Editing a minibinder against an alphaproteobacterial host attachment protein

An arginine on a strand of the target marked one end of this site, offering a positive charge, a long side chain to pack against and backbone for hydrogen bonding. The target was a host attachment protein from Alphaproteobacteria, and the design was a helical minibinder of 67 residues. All structures and outcomes here were computed, and none was confirmed by experiment.

Target sequence: MKIAHGTLVMVADGAKLLLFRNEGDEKFAVLQTLDHARQDNPSTAEQGDDSPGRSFARFGESRSSYEETDLHQQREDAFARHAAGLLEDTAQAHPGAGIVVIAAPRTLGELRRNYGRATNESLVAEIDKVLTDHTTDDIAAAIAAH

Starting binder: QDDDDDEEYKLRMAILKLKSRIENLQILLYYSDDDGDDEKRQKLIDKIIFNARKLFKVIKLLKKIKQ

Computed backbone of the complex, before any changes:
Amino acid sequence: MKIAHGTLVMVADGAKLLLFRNEGDEKFAVLQTLDHARQDNPSTAEQGDDSPGRSFARFGESRSSYEETDLHQQREDAFARHAAGLLEDTAQAHPGAGIVVIAAPRTLGELRRNYGRATNESLVAEIDKVLTDHTTDDIAAAIAAH
Amino acid sequence: QDDDDDEEYKLRMAILKLKSRIENLQILLYYSDDDGDDEKRQKLIDKIIFNARKLFKVIKLLKKIKQ
Repeated sequence: MKIAHGTLVMVADGAKLLLFRNEGDEKFAVLQTLDHARQDNPSTAEQGDDSPGRSFARFGESRSSYEETDLHQQREDAFARHAAGLLEDTAQAHPGAGIVVIAAPRTLGELRRNYGRATNESLVAEIDKVLTDHTTDDIAAAIAAH
Repeated sequence: QDDDDDEEYKLRMAILKLKSRIENLQILLYYSDDDGDDEKRQKLIDKIIFNARKLFKVIKLLKKIKQ
């Protein structure tokens, strides 16, 4: 699909977002960064995480891996709510701009539950892809292909 | 005339695109971790340098057309 000048593009996953505005036109899209954020998650170097090991040390009640998975899900859901809030603020600052959201299905599901009125009124597309570690050229190509 | 406007337009779009690409690459580098993936970080640095050199080239071309 082609996007007009001024179209807003959010690319998100469970921990990171990039927010762009098309400063080009429909013929030549140019995604300029408006904002970016990353949730402060447990370090990617946390190979020595010893939290799960305490299950055997706590006699009686033990935590399962399901509880840790649930906490990670809660963090990602909270980040998606934050991202939806940022998108709503940006949509209000750019009245009349179309909005494209690019995220994996779970992130999109949580975003949808939290879209504000300005976002919903301006939403033109949702693209089911994880592109938060991709270049603006890759992102623009994914939009063009959609 | 129309050809000059079209060429200037293309050069201005290329400049905007190169600037936005460099900014995005810098953000990707900023979020890269210290987890020992030096090859990934070096590839990002190399791309920034390559695009910065290209940006200077396109700026020179635009300046030449506008004189």

The binder's first helix ran from target Asp25 and Phe28 to that arginine, Arg38. Each variant was made from the best design so far, called the template. Edited residues always belong to the binder.

The first variant combined Ser20→Ala, Leu25→Met and Ile27→Met. Ile27 had rested against target Thr33 and His36, while the other two only grazed the target. Computed binding went down sharply. Met27 traded target Thr33 for Leu18, and packing on target Val30 and Asp133 was lost elsewhere. A flexible methionine may have seated the helix less well than a branched isoleucine.

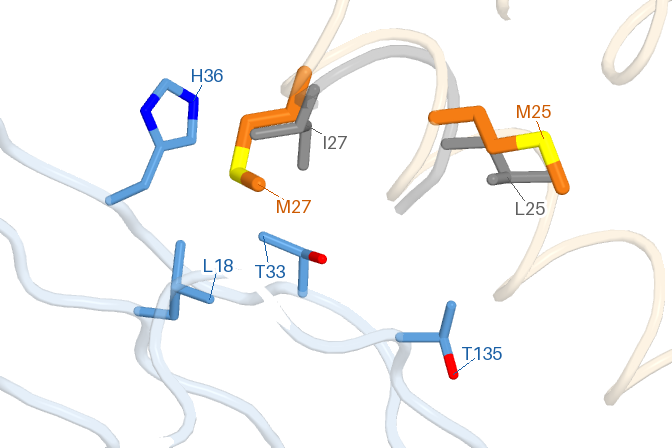
Ile27→Met and Leu25→Met near target Leu18, Thr33, His36 and Thr135, with old side chains gray, new ones orange and target residues blue. These views use one predicted model apiece and draw its polar contacts as dashes; the text counts only contacts that most of the models share.

Next came Met13→His, Lys17→Ala and Ile27→Leu. Met13 had touched target Phe28, Lys17 target Val30, and Ile27 target Thr33 and His36. Computed binding went down. His13 added a hydrogen bond to target Asp25, but Leu27 missed target Thr33, suggesting that shape mattered there as well as hydrophobicity.

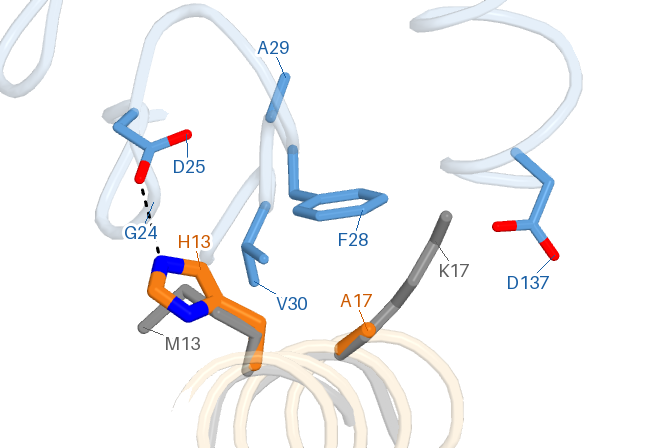
Met13→His and Lys17→Ala near target Asp25, Phe28 and Val30.

Ser20→Asp, Glu23→Lys and Tyr31→Leu replaced two marginal contacts and a tyrosine that lay against target Lys16, His36 and Arg38, hydrogen bonding along that strand. Computed binding fell steeply. The binder could not be placed reliably, so no contacts explained the drop.

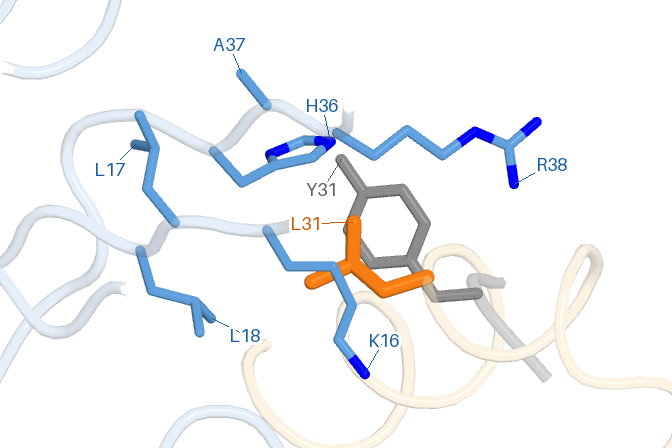
Tyr31→Leu with target Lys16, His36 and Arg38.

Another variant carried Lys17→Tyr, Glu23→Lys and Tyr31→Lys, changing the lysine on target Val30, the glutamate skimming target Gln32 and Thr33, and the same tyrosine. Computed binding went far down. Tyr17 hydrogen bonded to target Asp137, but Lys31 found no stable partner, plausibly because target Lys16 and Arg38 repelled it.

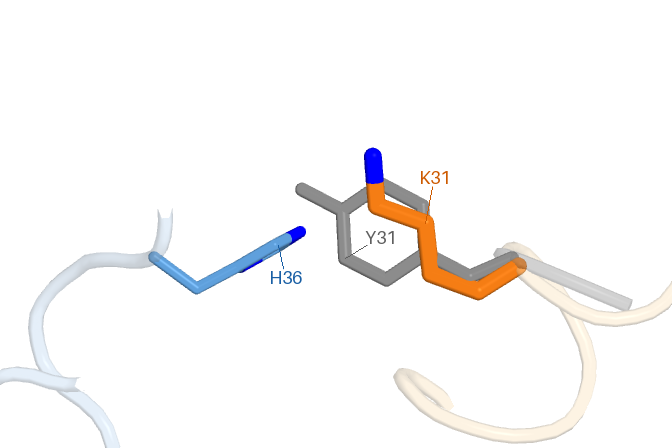
Tyr31→Lys near target His36, with the old binder overlaid on the new pose.

Tyr9→Trp, Glu23→Lys and Tyr31→His revisited two of those positions and replaced a hydrogen bond partner of target Asp25. Computed binding held about level, and the template stayed. Trp9 lost that bond, while His31 still packed against target Lys16 and Arg38 and hydrogen bonded to target His36. Since Glu23→Lys was tolerated here, losing the ring at binder position 31 became a likelier cause of the previous two drops.

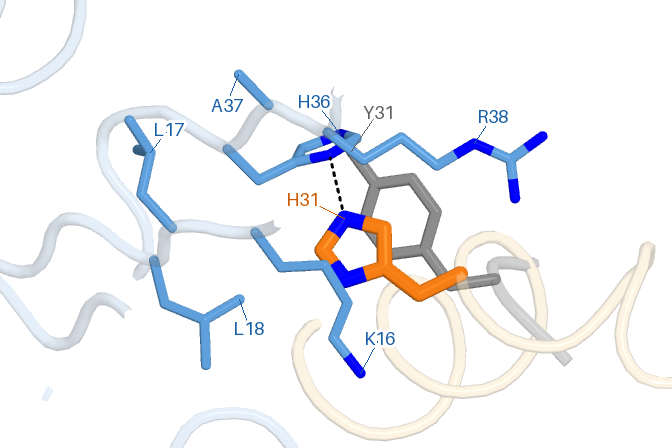
Tyr31→His among target Lys16, His36 and Arg38.

Lys17→Trp, Ile27→Ser and Leu28→His altered the contacts with target Val30, the Thr33 and His36 pair, and Asp133, respectively. The result was a large fall in computed binding. Trp17 engaged target Asp137, but binder Arg21 lost its salt bridge there, and neither Ser27 nor His28 kept a lasting contact. The middle of the helix probably needed its nonpolar packing.

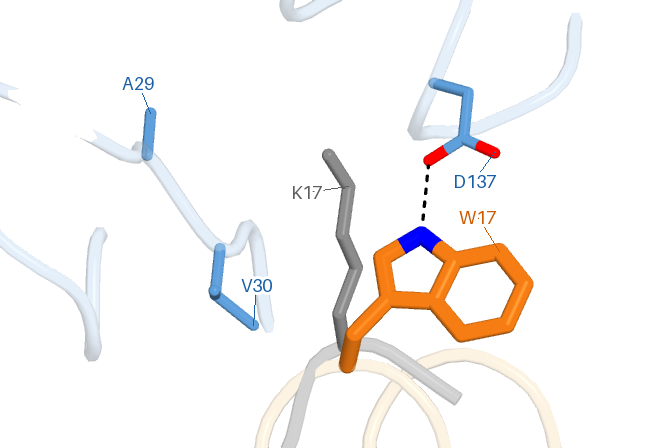
Lys17→Trp near target Ala29, Val30 and Asp137.

Then came Lys17→Gln, Arg21→Glu and Tyr31→Trp, at the contact with target Val30, the salt bridge to target Asp137 and the ring beside target Arg38. Computed binding went up, and this became the template. Gln17 hydrogen bonded to target Asp137, and the broader Trp31 reached target Leu18 while keeping Lys16 and Arg38. Glu21 hydrogen bonded to target Thr136 and to the backbone of Thr136 and Asp137. Those residues begin a helix, where exposed amides welcome a carboxylate, which may have outweighed repulsion from Asp137. No single edit could be credited.

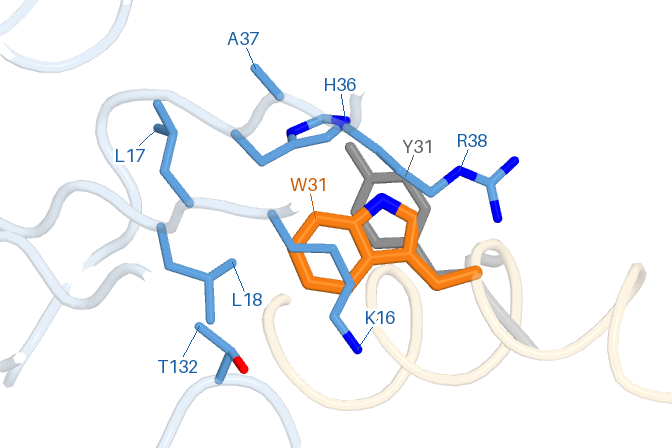
Tyr31→Trp among target Lys16, Leu18, His36 and Arg38.

On the new template, Ser20→Leu, Glu23→Arg and Trp31→Ser changed two residues brushing target Gln32 and the ring against target Lys16, Leu18 and Arg38. Computed binding dropped heavily. No dependable pose emerged to interpret, though the result fitted the earlier ring removals.

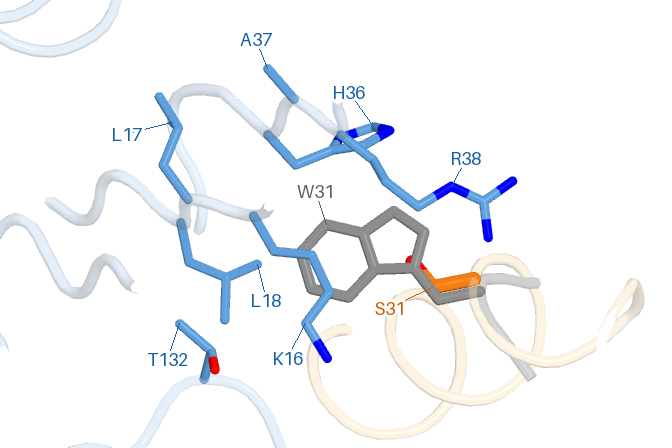
Trp31→Ser near target Lys16, Leu18 and Arg38, with the variant overlaid on the earlier pose.

Met13→Ile, Asn24→His and Asp34→Glu followed. Met13 had touched target Phe28, Asn24 had met target Phe20, Thr136 and the His134 backbone, and Asp34 had paired with target Arg38. Computed binding rose, and all three edits entered the template. Ile13 added target Val30, and Glu34 kept the salt bridge. His24 retained the backbone hydrogen bond while also reaching target Leu18 and Thr135. Fuller packing with those polar contacts intact was the likely benefit.

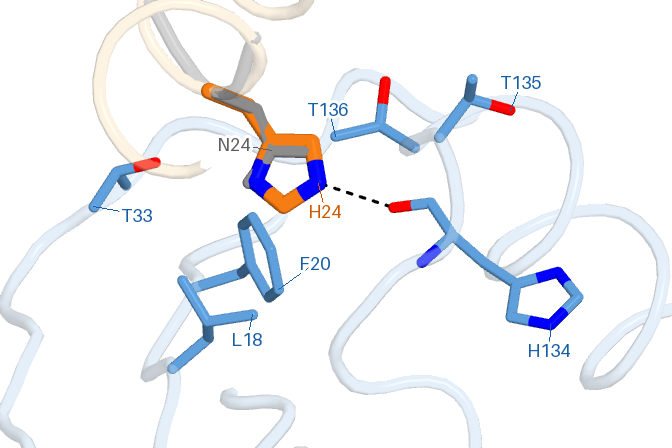
Asn24→His with target Leu18, Phe20, His134, Thr135 and Thr136.

Asp2→Pro, Glu23→Gln and Lys47→Met involved a loop residue off the interface and two that skimmed target Gln32, Thr33 or Thr135. Computed binding hardly moved, so the template was kept. The replacements stayed just as peripheral, which probably explained the tolerance.

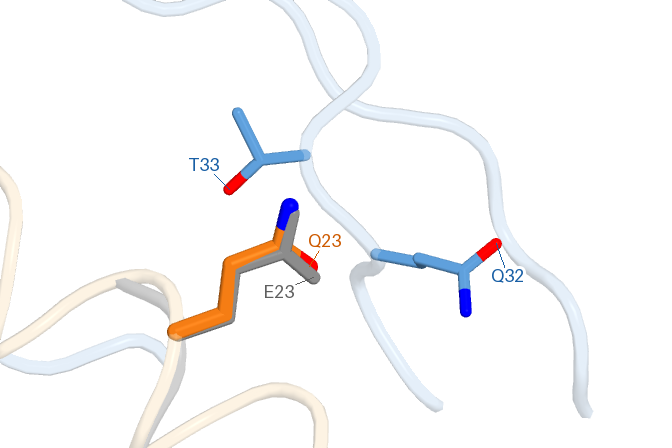
Glu23→Gln beside target Gln32 and Thr33.

Leu29→Ala, Asp33→Lys and Arg53→Lys changed residues with no consistent target partner. Computed binding was essentially unchanged, and the edits were not retained. The new side chains found no partners either.

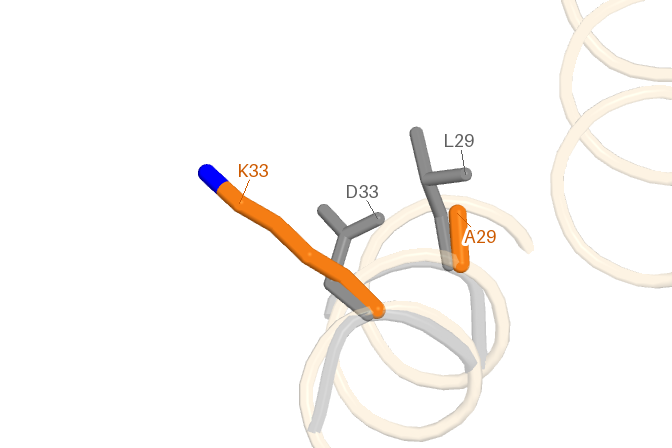
Leu29→Ala and Asp33→Lys, with no target residue near enough to draw.

The next variant held His24→Trp, Leu28→Met and Asp35→Glu. His24 had nestled against target Leu18 and Phe20, Leu28 had touched target Asp133, and Asp35 had paired with target Arg38. Computed binding went down a long way. Glu35 kept the salt bridge, but Met28 left target Asp133, and Trp24 lost target Leu18 and Phe20 despite keeping the backbone hydrogen bond. The indole was perhaps too large to fit.

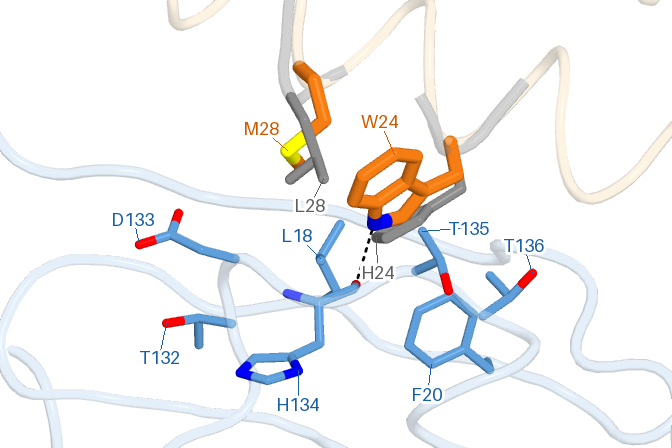
His24→Trp and Leu28→Met near target Leu18, Phe20, Asp133 and His134.

Leu25→Ser, Ile27→Lys and Asp35→Tyr replaced a light touch on target Thr135, the packing on target Thr33 and His36, and a salt bridge to target Arg38. Computed binding fell sharply. Lys27 held only target His36 and Tyr35 merely grazed the arginine, so either loss could have contributed.

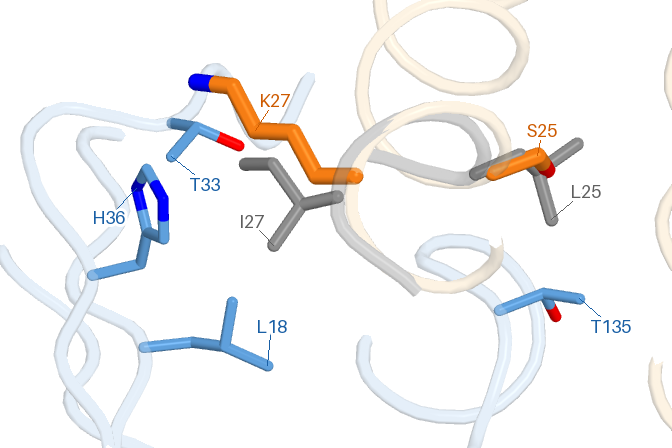
Ile27→Lys and Leu25→Ser near target Thr33, His36 and Thr135.

With Leu16→Gln, Leu28→Met and Trp31→Lys, the old partners were target Val30, Asp133 and the patch around Arg38, respectively. A steep decline in computed binding followed. Gln16 and Met28 kept their partners, but Lys31 retained only its backbone hydrogen bond to target Arg38, and binder Glu21 lost some contacts. The missing ring again looked the likeliest cause.

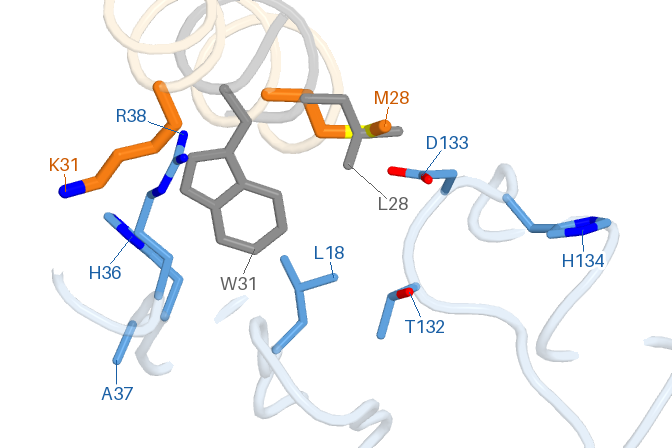
Trp31→Lys and Leu28→Met near target Leu18, Arg38 and Asp133.

Tyr9→Phe, His24→Met and Ile27→Thr changed hydrogen bond partners of target Asp25 and the His134 backbone, plus the isoleucine on target Thr33 and His36. Computed binding went down greatly. Met24 packed widely, even reaching target Ile139, but both hydrogen bonds vanished and Thr27 lost target Thr33. Extra packing apparently could not compensate.

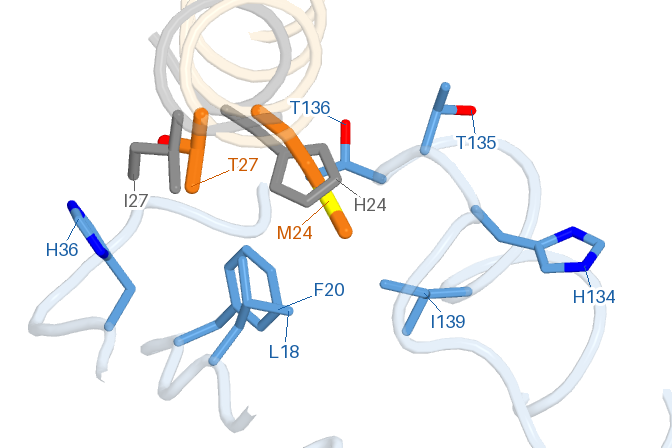
His24→Met and Ile27→Thr with target Phe20, His36, His134 and Ile139.

Tyr9→Ile, Gln17→Asp and Glu21→Leu replaced residues hydrogen bonded to target Asp25, the Ala29 backbone and the helix start at Thr136. Computed binding went down. Ile9 lost contact, Asp17 sat near the like charge of target Asp137, and Leu21 kept only packing on target Thr135. Lost hydrogen bonds and repulsion probably both played a part.

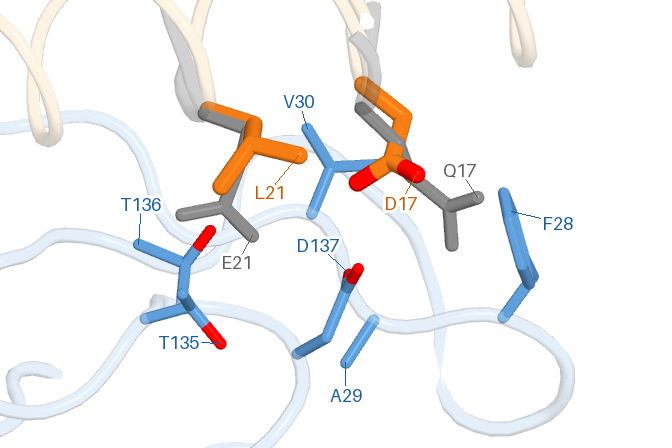
Glu21→Leu and Gln17→Asp near target Ala29, Val30, Thr135, Thr136 and Asp137.

The best design carried Met13→Ile, Lys17→Gln, Arg21→Glu, Asn24→His, Tyr31→Trp and Asp34→Glu. Its computed binding was far above that of the start, and its interface was predicted with confidence.

Final binder: QDDDDDEEYKLRIAILQLKSEIEHLQILLYWSDEDGDDEKRQKLIDKIIFNARKLFKVIKLLKKIKQ

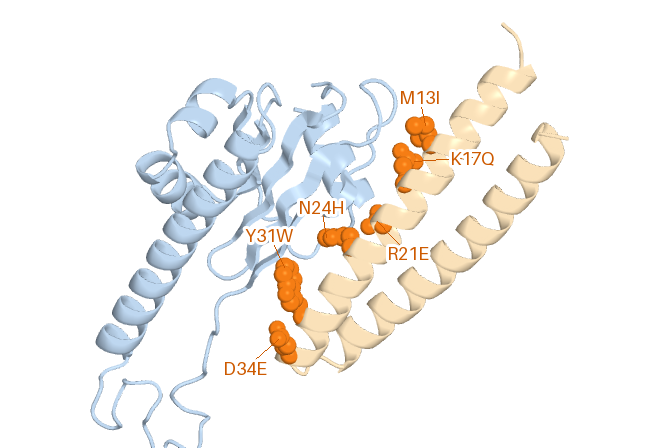
The final complex, with the target pale blue, the binder pale orange and side chains changed from the start as orange spheres.

Because the edits came in groups, the preference at each position remained an inference. The predictions favored one helix presenting an aromatic ring at binder position 31, tryptophan in the best design, against target Lys16, Leu18 and Arg38. They favored isoleucine at binder position 27, where every replacement lost target Thr33, and histidine at 24, which combined packing on target Leu18 and Phe20 with a hydrogen bond to the His134 backbone. Binder Glu21 appeared to cap the target helix at Thr136.

Around that core, binder Tyr9, Ile13, Leu16 and Gln17 covered the target loop bearing Phe28 and Val30, binder Leu28 and Lys40 met target Asp133, and acids at binder positions 34 and 35 paired with target Arg38. The predictions disfavored variants with leucine, serine or lysine at binder position 31, tryptophan or methionine at 24, or substitutes at 27 and 28, while edits confined to the periphery made little difference.